# Antibody Fv variants against holo-[acyl-carrier-protein] synthase

The starting design is an antibody Fv against holo-[acyl-carrier-protein] synthase from Eubacteriales. Its heavy chain (HC) lays CDR-H3 along a target loop, while its light chain (LC) covers the neighbouring helices. All structures and binding effects here come from computation, and none has been measured.

Target sequence: MILGIGVDSIEISRVVKAMEKEYFVHRIFTEKERAEMEHAKRRGASDFAGKEAVVKAFGTGFAGIDACEVEILRRESGAPYVTLYGAARKKAEEMGITDWKISITNTKEVATAFVIAVADDVKE

Starting design: VH: QVQLVQSGAEVKKPGASVKVSCKAFGYTFTTHAIHWVRQAPGQGLEWVGWINPKSGETRYAQKFQGRVTMTRDTSISTAYMELSRLRSDDTAVYYCARLVGTLQPLMDSWGQGTMVTVSS VL: DIQMTQSPSSVSASVGDRVTIACQASQYIIKYLNWYQQRPGKAPQLLIYAASQLYSGVPSRFSGSGSGTDFTLTINSLQPEDFATYYCQQTLDEPLTFGGGTKLEIK

Predicted structure:
């Protein structure tokens, strides 16, 4: 069952520019995300769009989410996946969210993230 | 309810120091930064800096560097801002505010303000 | 530092009017823009965060729009209690600078 949908697009150059500030990078990205983007700064814009898309999928009323509670990493295949921590995880549990589907696509200039919050079927 | 309660008004002479307190209620004090913002009479809002109540880390606007010190006492959920070598143009209402969230930051709770008057 | 320029500095309007207040950043701030209302003698109160998100408990006659460098606060159907000064604030980069304010006076 689909419980929420979020989409976000962001200009890659604007996020990469903001990432020149060390406090922005540490404010927004987890240690693991920073490690993954060490040699791929443009990935930061994709991860940022992913975080924004997750917030949108929660819908209204979840103000003040901490960026590091929404982690966007890559599997060995390169596919993105979402992990939640802290208050974000608790909110997802309260809503009955059991999984997150995420897809990220980039043009030369724009990163777009699309997120679906899902509830798995009840097992027999 | 989240509430920030500040110490009372202060009157100081030039060259003195003032220490304003901000006591937090209704949430875990160490989970959010406390920012300080001042407003001179009839003027706009000016950001002074912040303290991380958990770590004690601080950041100050360059204008105040060397004259401002922010501290906290986590046992009583209280943040402090001390401004030294006061000048008449430091006359202002000083606010504390809680910053919430790091992805889309917002100041959702403000103290009532502390009037600091510097006059000879 | 990122400079925030508000216009107009003051505006007079009647109850029921639609009022628009502009805020411009000196550099691109994505959507890191908040709006506050300050009634005389009171602390500022949050209205809008992330450029367009209405804070809990704020009447729906308030709305925010914009991204990048140009932002707008709109008050539809002005009420007597909306007599106040309004401030924008950027939250992209320290210092977290405020606009100069817009004083809204009721005719």
């Amino acid at each position: 069952m689909i419980l929420g949908i979020g989409v976000d697009s962001i200009e890659i150059s604007r996020v990469v520019k903001a990432m020149e500030k060390e406090y922005f990078v540490h404010r927004i990205f987890t240690e693991k995300e920073r490690a993954e983007m060490e040699h791929a700064k443009r990935r930061g814009a994709s991860d940022f769009a992913g975080k924004e898309a997750v917030v949108k999928a929660f819908g209204t009323g979840f103000a003040g989410i901490d960026a590091c509670e929404v982690e966007i990493l890559r599997r060995e295949s390169g596919a993105p996946y979402v992990t939640l921590y802290g208050a974000a995880r608790k909110k997802a549990e309260e809503m009955g969210i059991t999984d997150w589907k995420i897809s990220i696509t980039n043009t030369k200039e724009v990163a777009t993230a699309f997120v679906i919050a899902v509830a798995d079927d009840v097992k027999e | 309810q989240v509430q920030l309660v500040q110490s009372g008004a202060e009157v100081k002479k030039p060259g003195a120091s003032v220490k304003v307190s901000c006591k937090a209620f209704g949430y875990t004090f160490t989970t959010h930064a406390i920012h300080w913002v001042r407003q001179a009479p009839g003027q706009g809002l000016e950001w002074v800096g912040w303290i991380n109540p958990k770590s004690g880390e601080t950041r100050y606007a360059q204008k105040f560097q060397g004259r401002v010190t922010m501290t906290r006492d986590t046992s009583i959920s209280t943040a402090y801002m001390e401004l030294s070598r006061l000048r008449s143009d430091d006359t202002a209402v000083y606010y504390c505010a809680r910053l919430v969230g790091t992805l889309q930051p917002l100041m959702d709770s403000w103290g009532q303000g502390t009037m600091v008057t510097v006059s000879s | 530092d990122i400079q925030m320029t508000q216009s107009p500095s003051s505006v007079s309007a009647s109850v029921g009017d639609r009022v628009t207040i502009a805020c411009q950043a000196s550099q691109y701030i994505i959507k890191y823009l908040n709006w506050y209302q300050q009634r005389p003698g009171k602390a500022p109160q949050l209205l809008i965060y992330a450029a367009s998100q209405l804070y809990s408990g704020v009447p729906s006659r308030f709305s925010g729009s914009g991204s990048g460098t140009d932002f707008t606060l709109t008050i539809n159907s002005l009420q007597p209690e909306d007599f106040a000064t309004y401030y924008c604030q950027q939250t992209l980069d320290e210092p977290l600078t405020f606009g100069g304010g817009t004083k809204l006076e009721i005719k």

Numbering is sequential along each chain, and residues without an HC or LC label belong to the target. HC Thr102 and HC Leu103 hydrogen-bond to Ile65, backbone to backbone, and HC Gln104 reaches Glu52. LC Tyr32 and LC Leu92 cover Phe24, LC Tyr28 lies against Arg14, and LC Asp93 pairs with Lys21. Each variant is made from, and compared with, the best design so far, called the working design.

## The helical face and the CDR-H3 tip

Changing LC tyrosine 32 to isoleucine and LC aspartate 93 to lysine is predicted to impair binding severely. The CDR-L1 tyrosine normally touches Phe24 and Phe48, and the CDR-L3 aspartate forms a salt bridge with Lys21. The variant cannot be placed reliably. Lost aromatic contact and charge repulsion are both plausible causes.

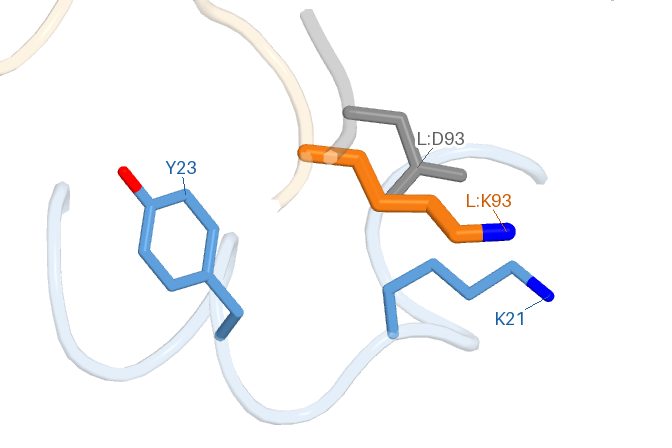
LC aspartate 93 to lysine near Lys21 and Tyr23, with the old side chain gray, the new one orange and target residues blue. Throughout, dashed lines are the polar contacts of just the one model drawn; the text goes by what most predictions agree on, which may be fewer bonds.

With HC leucine 103 to valine, predicted binding is greatly reduced. This CDR-H3 leucine nestles among Lys51, Glu52, Ile65 and Ala67. No dependable model of the variant emerges, but valine, shorter and branched closer to the backbone, probably cannot fill that space.

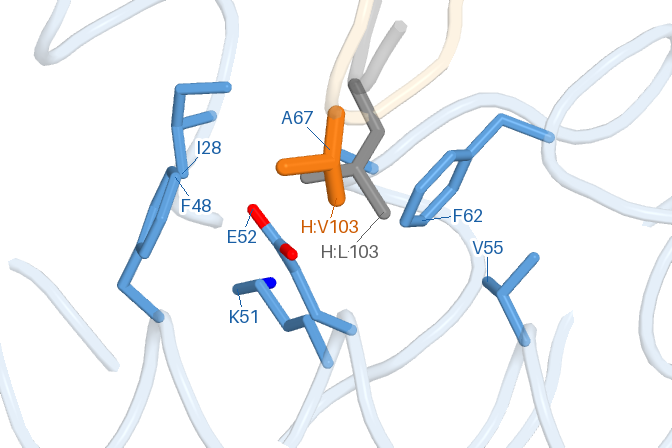
HC leucine 103 to valine among Lys51, Glu52, Phe62 and Ala67.

Further along the loop, HC proline 105 to tryptophan is predicted to weaken binding sharply. Proline only grazes Arg27, yet the variant has no convincing bound arrangement. Proline may be shaping the loop, or tryptophan may be too large.

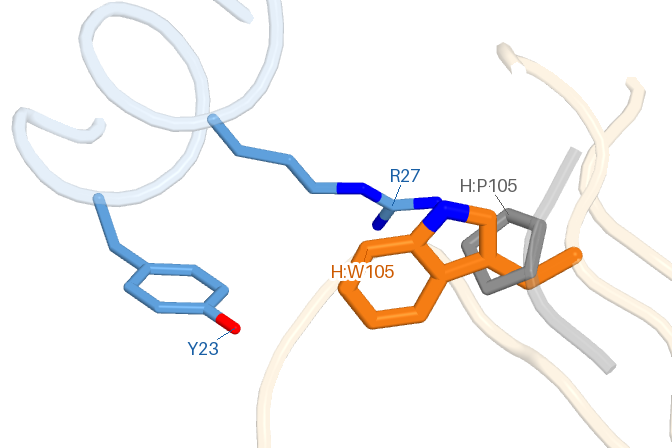
HC proline 105 to tryptophan beside Tyr23 and Arg27.

In CDR-L3, LC threonine 91 to aspartate greatly reduces predicted binding. Threonine hydrogen-bonds to Arg27 through its backbone, which aspartate could also do, so that contact does not explain why the variant's placement becomes uncertain. Burying a charge may be costly even near an arginine.

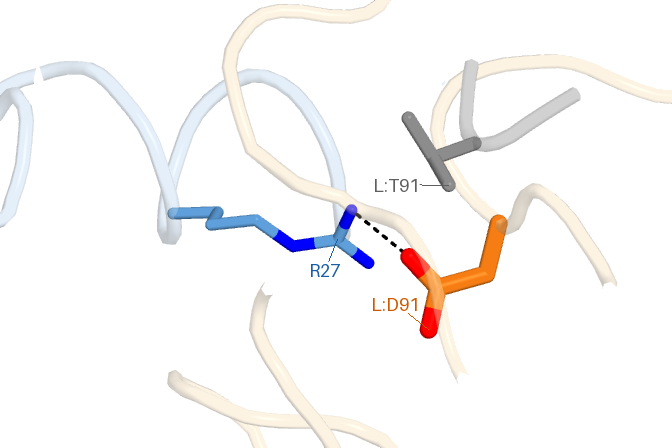
LC threonine 91 to aspartate beside Arg27.

In CDR-L1, LC isoleucine 30 to leucine is predicted to improve binding. Isoleucine merely brushes Ile10, whereas leucine rests against Arg14 and Phe24. The side chains are the same size, so moving the branch outward seems to suit this helical surface. LC Leu30 enters the working design.

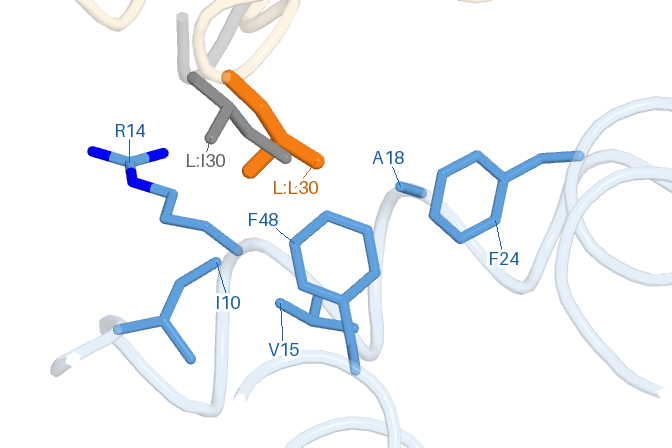
LC isoleucine 30 to leucine near Ile10, Arg14 and Phe24.

## The Gly64 loop and the light-chain flank

Substituting HC threonine 102 to tryptophan is predicted to impair binding heavily. This CDR-H3 threonine uses its backbone to hydrogen-bond with Arg27, Ile65 and Asp66, and its hydroxyl to reach the Ala67 backbone. Tryptophan lacks that hydroxyl and probably crowds the site, although the variant yields no trustworthy complex.

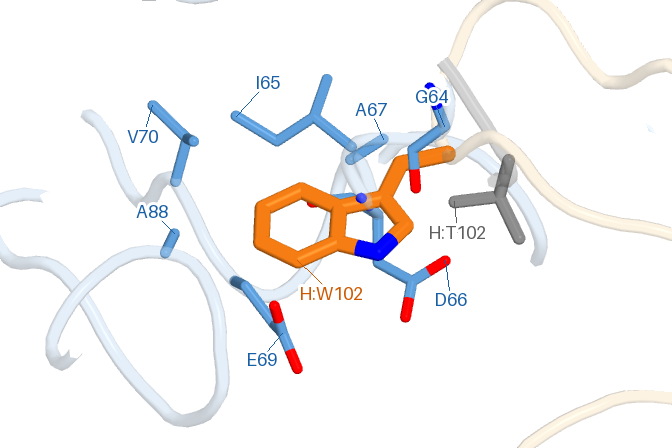
HC threonine 102 to tryptophan, laid onto the earlier design's pose, near Ile65, Asp66 and Ala67.

Pairing HC valine 100 to threonine with LC leucine 30 to isoleucine reduces predicted binding. In CDR-H3, threonine touches Gly64 as valine does, while the restored isoleucine gives up Arg14 and Phe24. Given the earlier comparison at LC position 30, the reversal could explain the loss, leaving threonine's effect unclear.

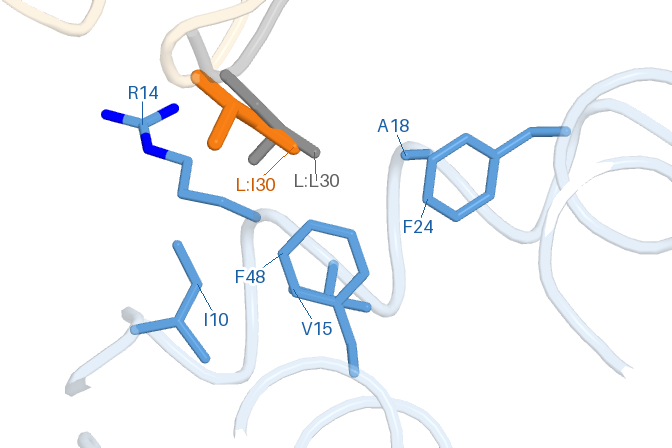
LC leucine 30 to isoleucine near Ile10, Arg14 and Phe24.

With LC leucine 96 to valine, predicted binding is essentially unchanged. The CDR-L3 leucine only skims Tyr23 and valine makes no lasting target contact, so there seems little to lose. The working design keeps leucine.

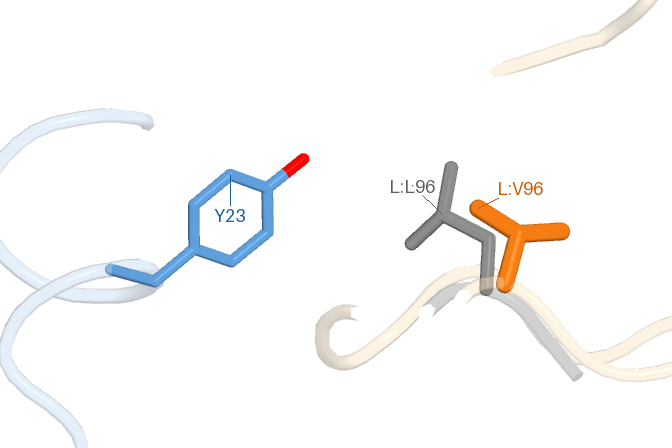
LC leucine 96 to valine beside Tyr23.

In CDR-H3, HC glycine 101 to leucine is predicted to weaken binding greatly. Leucine reaches Arg27, but glycine's backbone hydrogen bond to Gly64 disappears. HC Val100 also leaves Gly64, and HC Thr102 loses its Ile65 bond and its fit against Arg27. A side chain here appears to pry the loops apart.

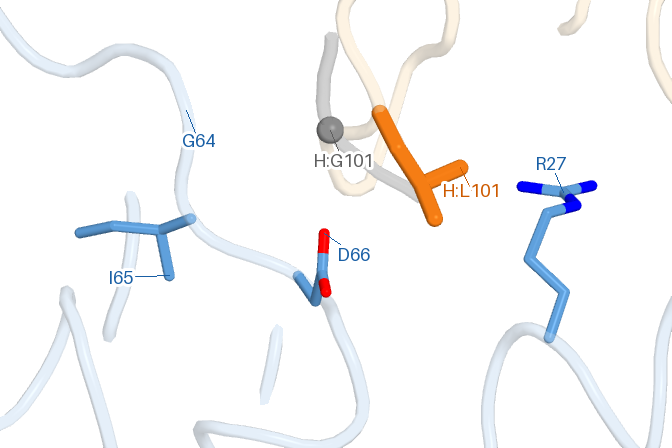
HC glycine 101 to leucine near Arg27, Gly64 and Ile65.

Together, HC glutamine 104 to tyrosine and LC leucine 92 to phenylalanine are predicted to strengthen binding. Tyrosine preserves the hydrogen bond to Glu52 and lays its ring against Glu52 and Phe62. In CDR-L3, phenylalanine retains Lys21 and Phe24 and extends to Ala18. The broader surfaces may outweigh HC Leu103 easing away from Lys51, Glu52 and Ile65. Both substitutions carry forward, though neither can be credited alone.

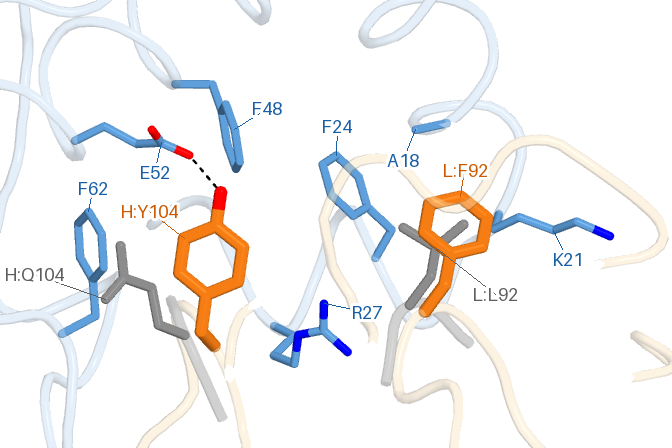
LC leucine 92 to phenylalanine and HC glutamine 104 to tyrosine, with Ala18, Phe24, Glu52 and Phe62.

Changing HC glycine 101 to histidine sharply reduces predicted binding. Glycine now sits lightly against Gly64, Ile65 and Asp66. Histidine contacts Asp66 and makes its own backbone bond to Ile65, but HC Thr102 loses its bonds to Ile65 and Arg27. As with leucine, added bulk seems to dislodge the neighbour.

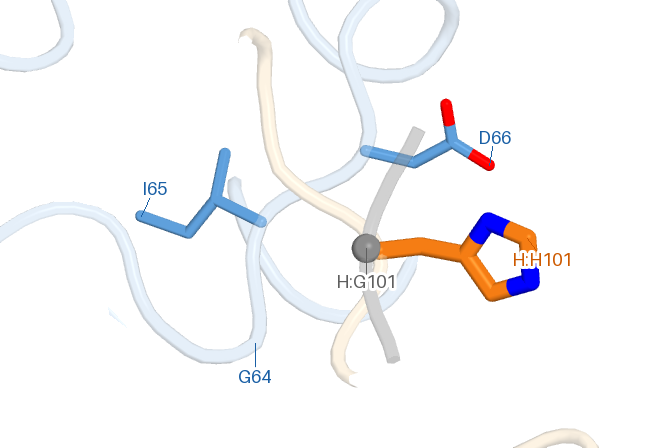
HC glycine 101 to histidine beside Gly64, Ile65 and Asp66.

## Around Lys21, Arg14 and Glu52

In CDR-L1, LC glutamine 27 to aspartate improves predicted binding. Glutamine is just within reach of Lys21, and aspartate makes only glancing contact with Lys17 and Lys21, so longer-range attraction to these lysines is a plausible explanation. Elsewhere, HC Leu103 settles back against Ile65 and LC Leu30 gains Ala18, while LC Tyr32 leaves Phe48. The working design adopts LC Asp27.

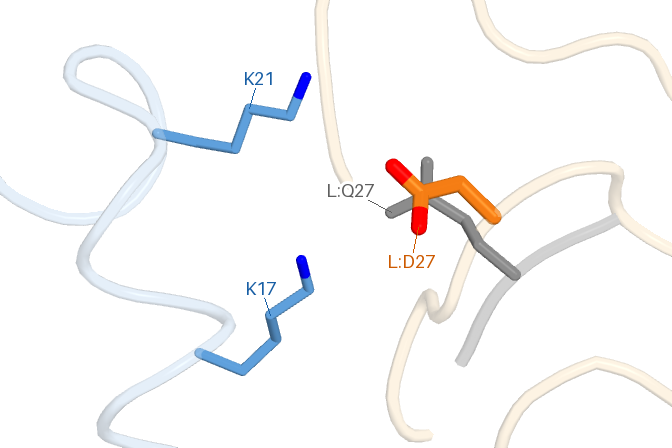
LC glutamine 27 to aspartate near Lys17 and Lys21.

Combining HC tyrosine 104 to lysine, LC tyrosine 28 to histidine and LC tyrosine 32 to leucine is predicted to impair binding severely. Lysine forms a salt bridge with Glu52 but abandons Phe62. Histidine stays on Arg14 and adds Glu11, while leucine loses Phe24 and scarcely reaches Arg27. The Fv also shifts. New polar contacts apparently cannot replace the aromatic ones, though the individual effects are inseparable.

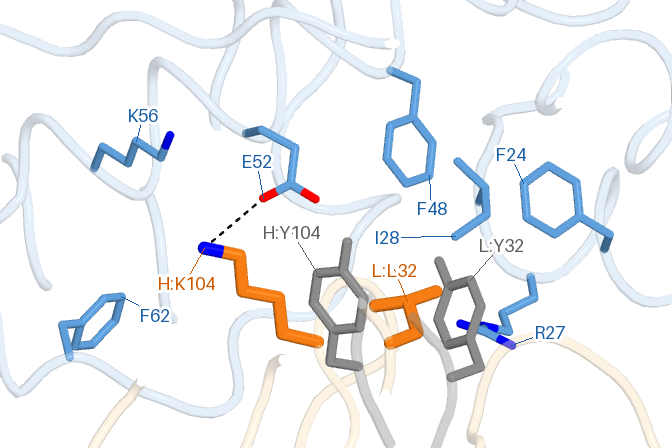
HC tyrosine 104 to lysine and LC tyrosine 32 to leucine, with Phe24, Arg27, Glu52 and Phe62.

## The Tyr23 and Ala63 edges

With HC proline 105 to glutamine, predicted binding is reduced. Glutamine keeps proline's contact with Arg27 and hydrogen-bonds to Tyr23, but the Fv moves. Despite gains elsewhere, HC Leu103 and HC Tyr104 leave Phe62, and HC Thr102 no longer rests on Arg27. Both replacements tried here are consistent with proline holding CDR-H3 in shape.

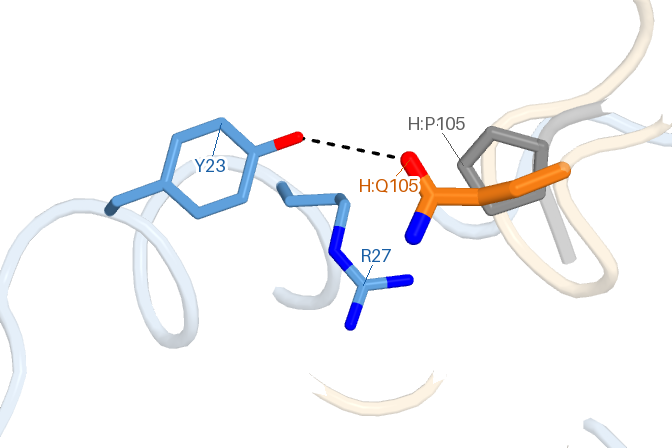
HC proline 105 to glutamine beside Tyr23 and Arg27.

In CDR-L3, LC aspartate 93 to tryptophan plus LC glutamate 94 to leucine is predicted to weaken binding greatly. Tryptophan trades the Lys21 salt bridge for nonpolar contact, while leucine lies against Tyr23 as glutamate does. HC Tyr104 loses Phe62, and LC Leu30 loses Arg14 and Ala18. Extra bulk or lost negative charge may be unsettling the wider interface.

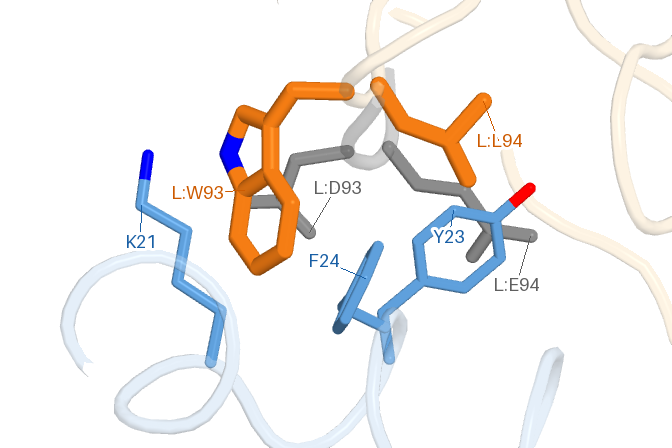
LC aspartate 93 to tryptophan and LC glutamate 94 to leucine near Lys21, Tyr23 and Phe24.

In CDR-H3, HC leucine 106 to phenylalanine greatly reduces predicted binding. Either side chain touches Ala63, but with phenylalanine, HC Thr102 loses its bond to Asp66 and HC Leu103 its bond to Ile65. The larger ring probably displaces the loop, and a new salt bridge from LC Lys31 to Glu52 does not compensate.

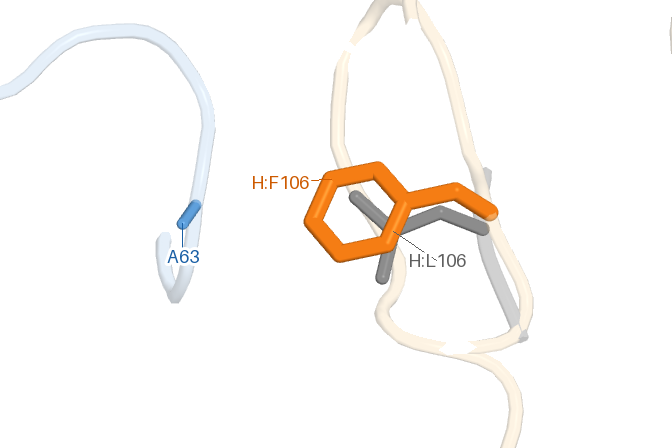
HC leucine 106 to phenylalanine beside Ala63.

Combining HC alanine 33 to asparagine, LC phenylalanine 92 to leucine and LC glutamate 94 to isoleucine is predicted to improve binding. Neither residue at the CDR-H1 position steadily contacts the target. Leucine keeps Phe24 and the backbone bond to Arg27 but releases Ala18 and Lys21, while isoleucine offers Tyr23 a nonpolar partner. LC Tyr32 regains Phe48, and LC Asp93 touches Lys21 without its salt bridge. These mixed changes do not clearly explain the gain, and all three substitutions are kept.

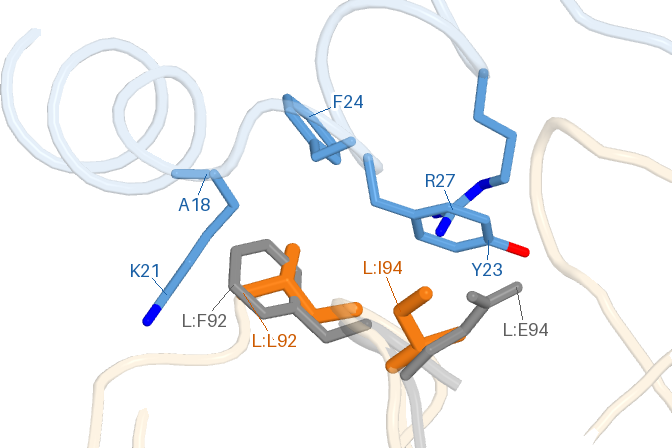
LC phenylalanine 92 to leucine and LC glutamate 94 to isoleucine near Lys21, Tyr23 and Phe24.

## The whole interface

That last variant is the best overall, with predicted binding greatly improved over the start and a confidently modelled interface. It carries HC Asn33, HC Tyr104, LC Asp27, LC Leu30 and LC Ile94, and LC Asp27 now supplies the salt bridge to Lys21.

Final design: VH: QVQLVQSGAEVKKPGASVKVSCKAFGYTFTTHNIHWVRQAPGQGLEWVGWINPKSGETRYAQKFQGRVTMTRDTSISTAYMELSRLRSDDTAVYYCARLVGTLYPLMDSWGQGTMVTVSS VL: DIQMTQSPSSVSASVGDRVTIACQASDYILKYLNWYQQRPGKAPQLLIYAASQLYSGVPSRFSGSGSGTDFTLTINSLQPEDFATYYCQQTLDIPLTFGGGTKLEIK

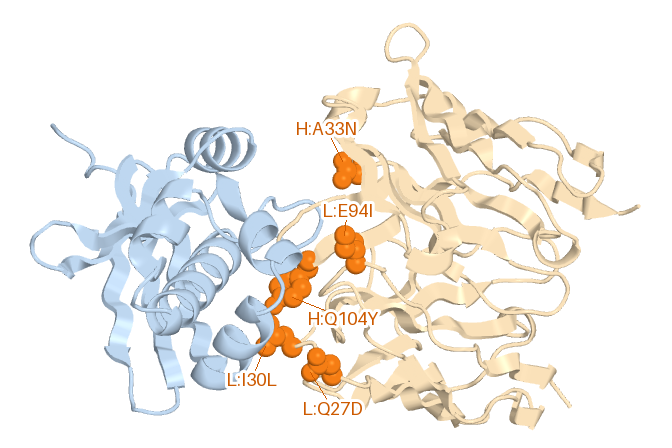
The final complex, with the target pale blue, the binder pale orange and side chains that differ from the start as orange spheres.

The predictions favor a CDR-H3 that fits closely against the target loop from Phe62 to Asp66. That means glycine at HC 101, a small hydroxyl-bearing threonine at HC 102, leucines at HC 103 and HC 106, and proline at HC 105. Tyrosine at HC 104 suits Glu52 and Phe62, though it is never tested alone.

On the helices, they favor leucine at LC 30 and a negative charge at LC 27, with threonine retained at LC 91. Less direct evidence supports tyrosines at LC 28 and LC 32, nonpolar side chains at LC 92 and LC 94, and aspartate at LC 93. They argue against adding bulk at HC 101, HC 102, HC 105 or HC 106, shortening HC Leu103, or gaining a side-chain contact at the expense of CDR-H3's existing backbone hydrogen bonds.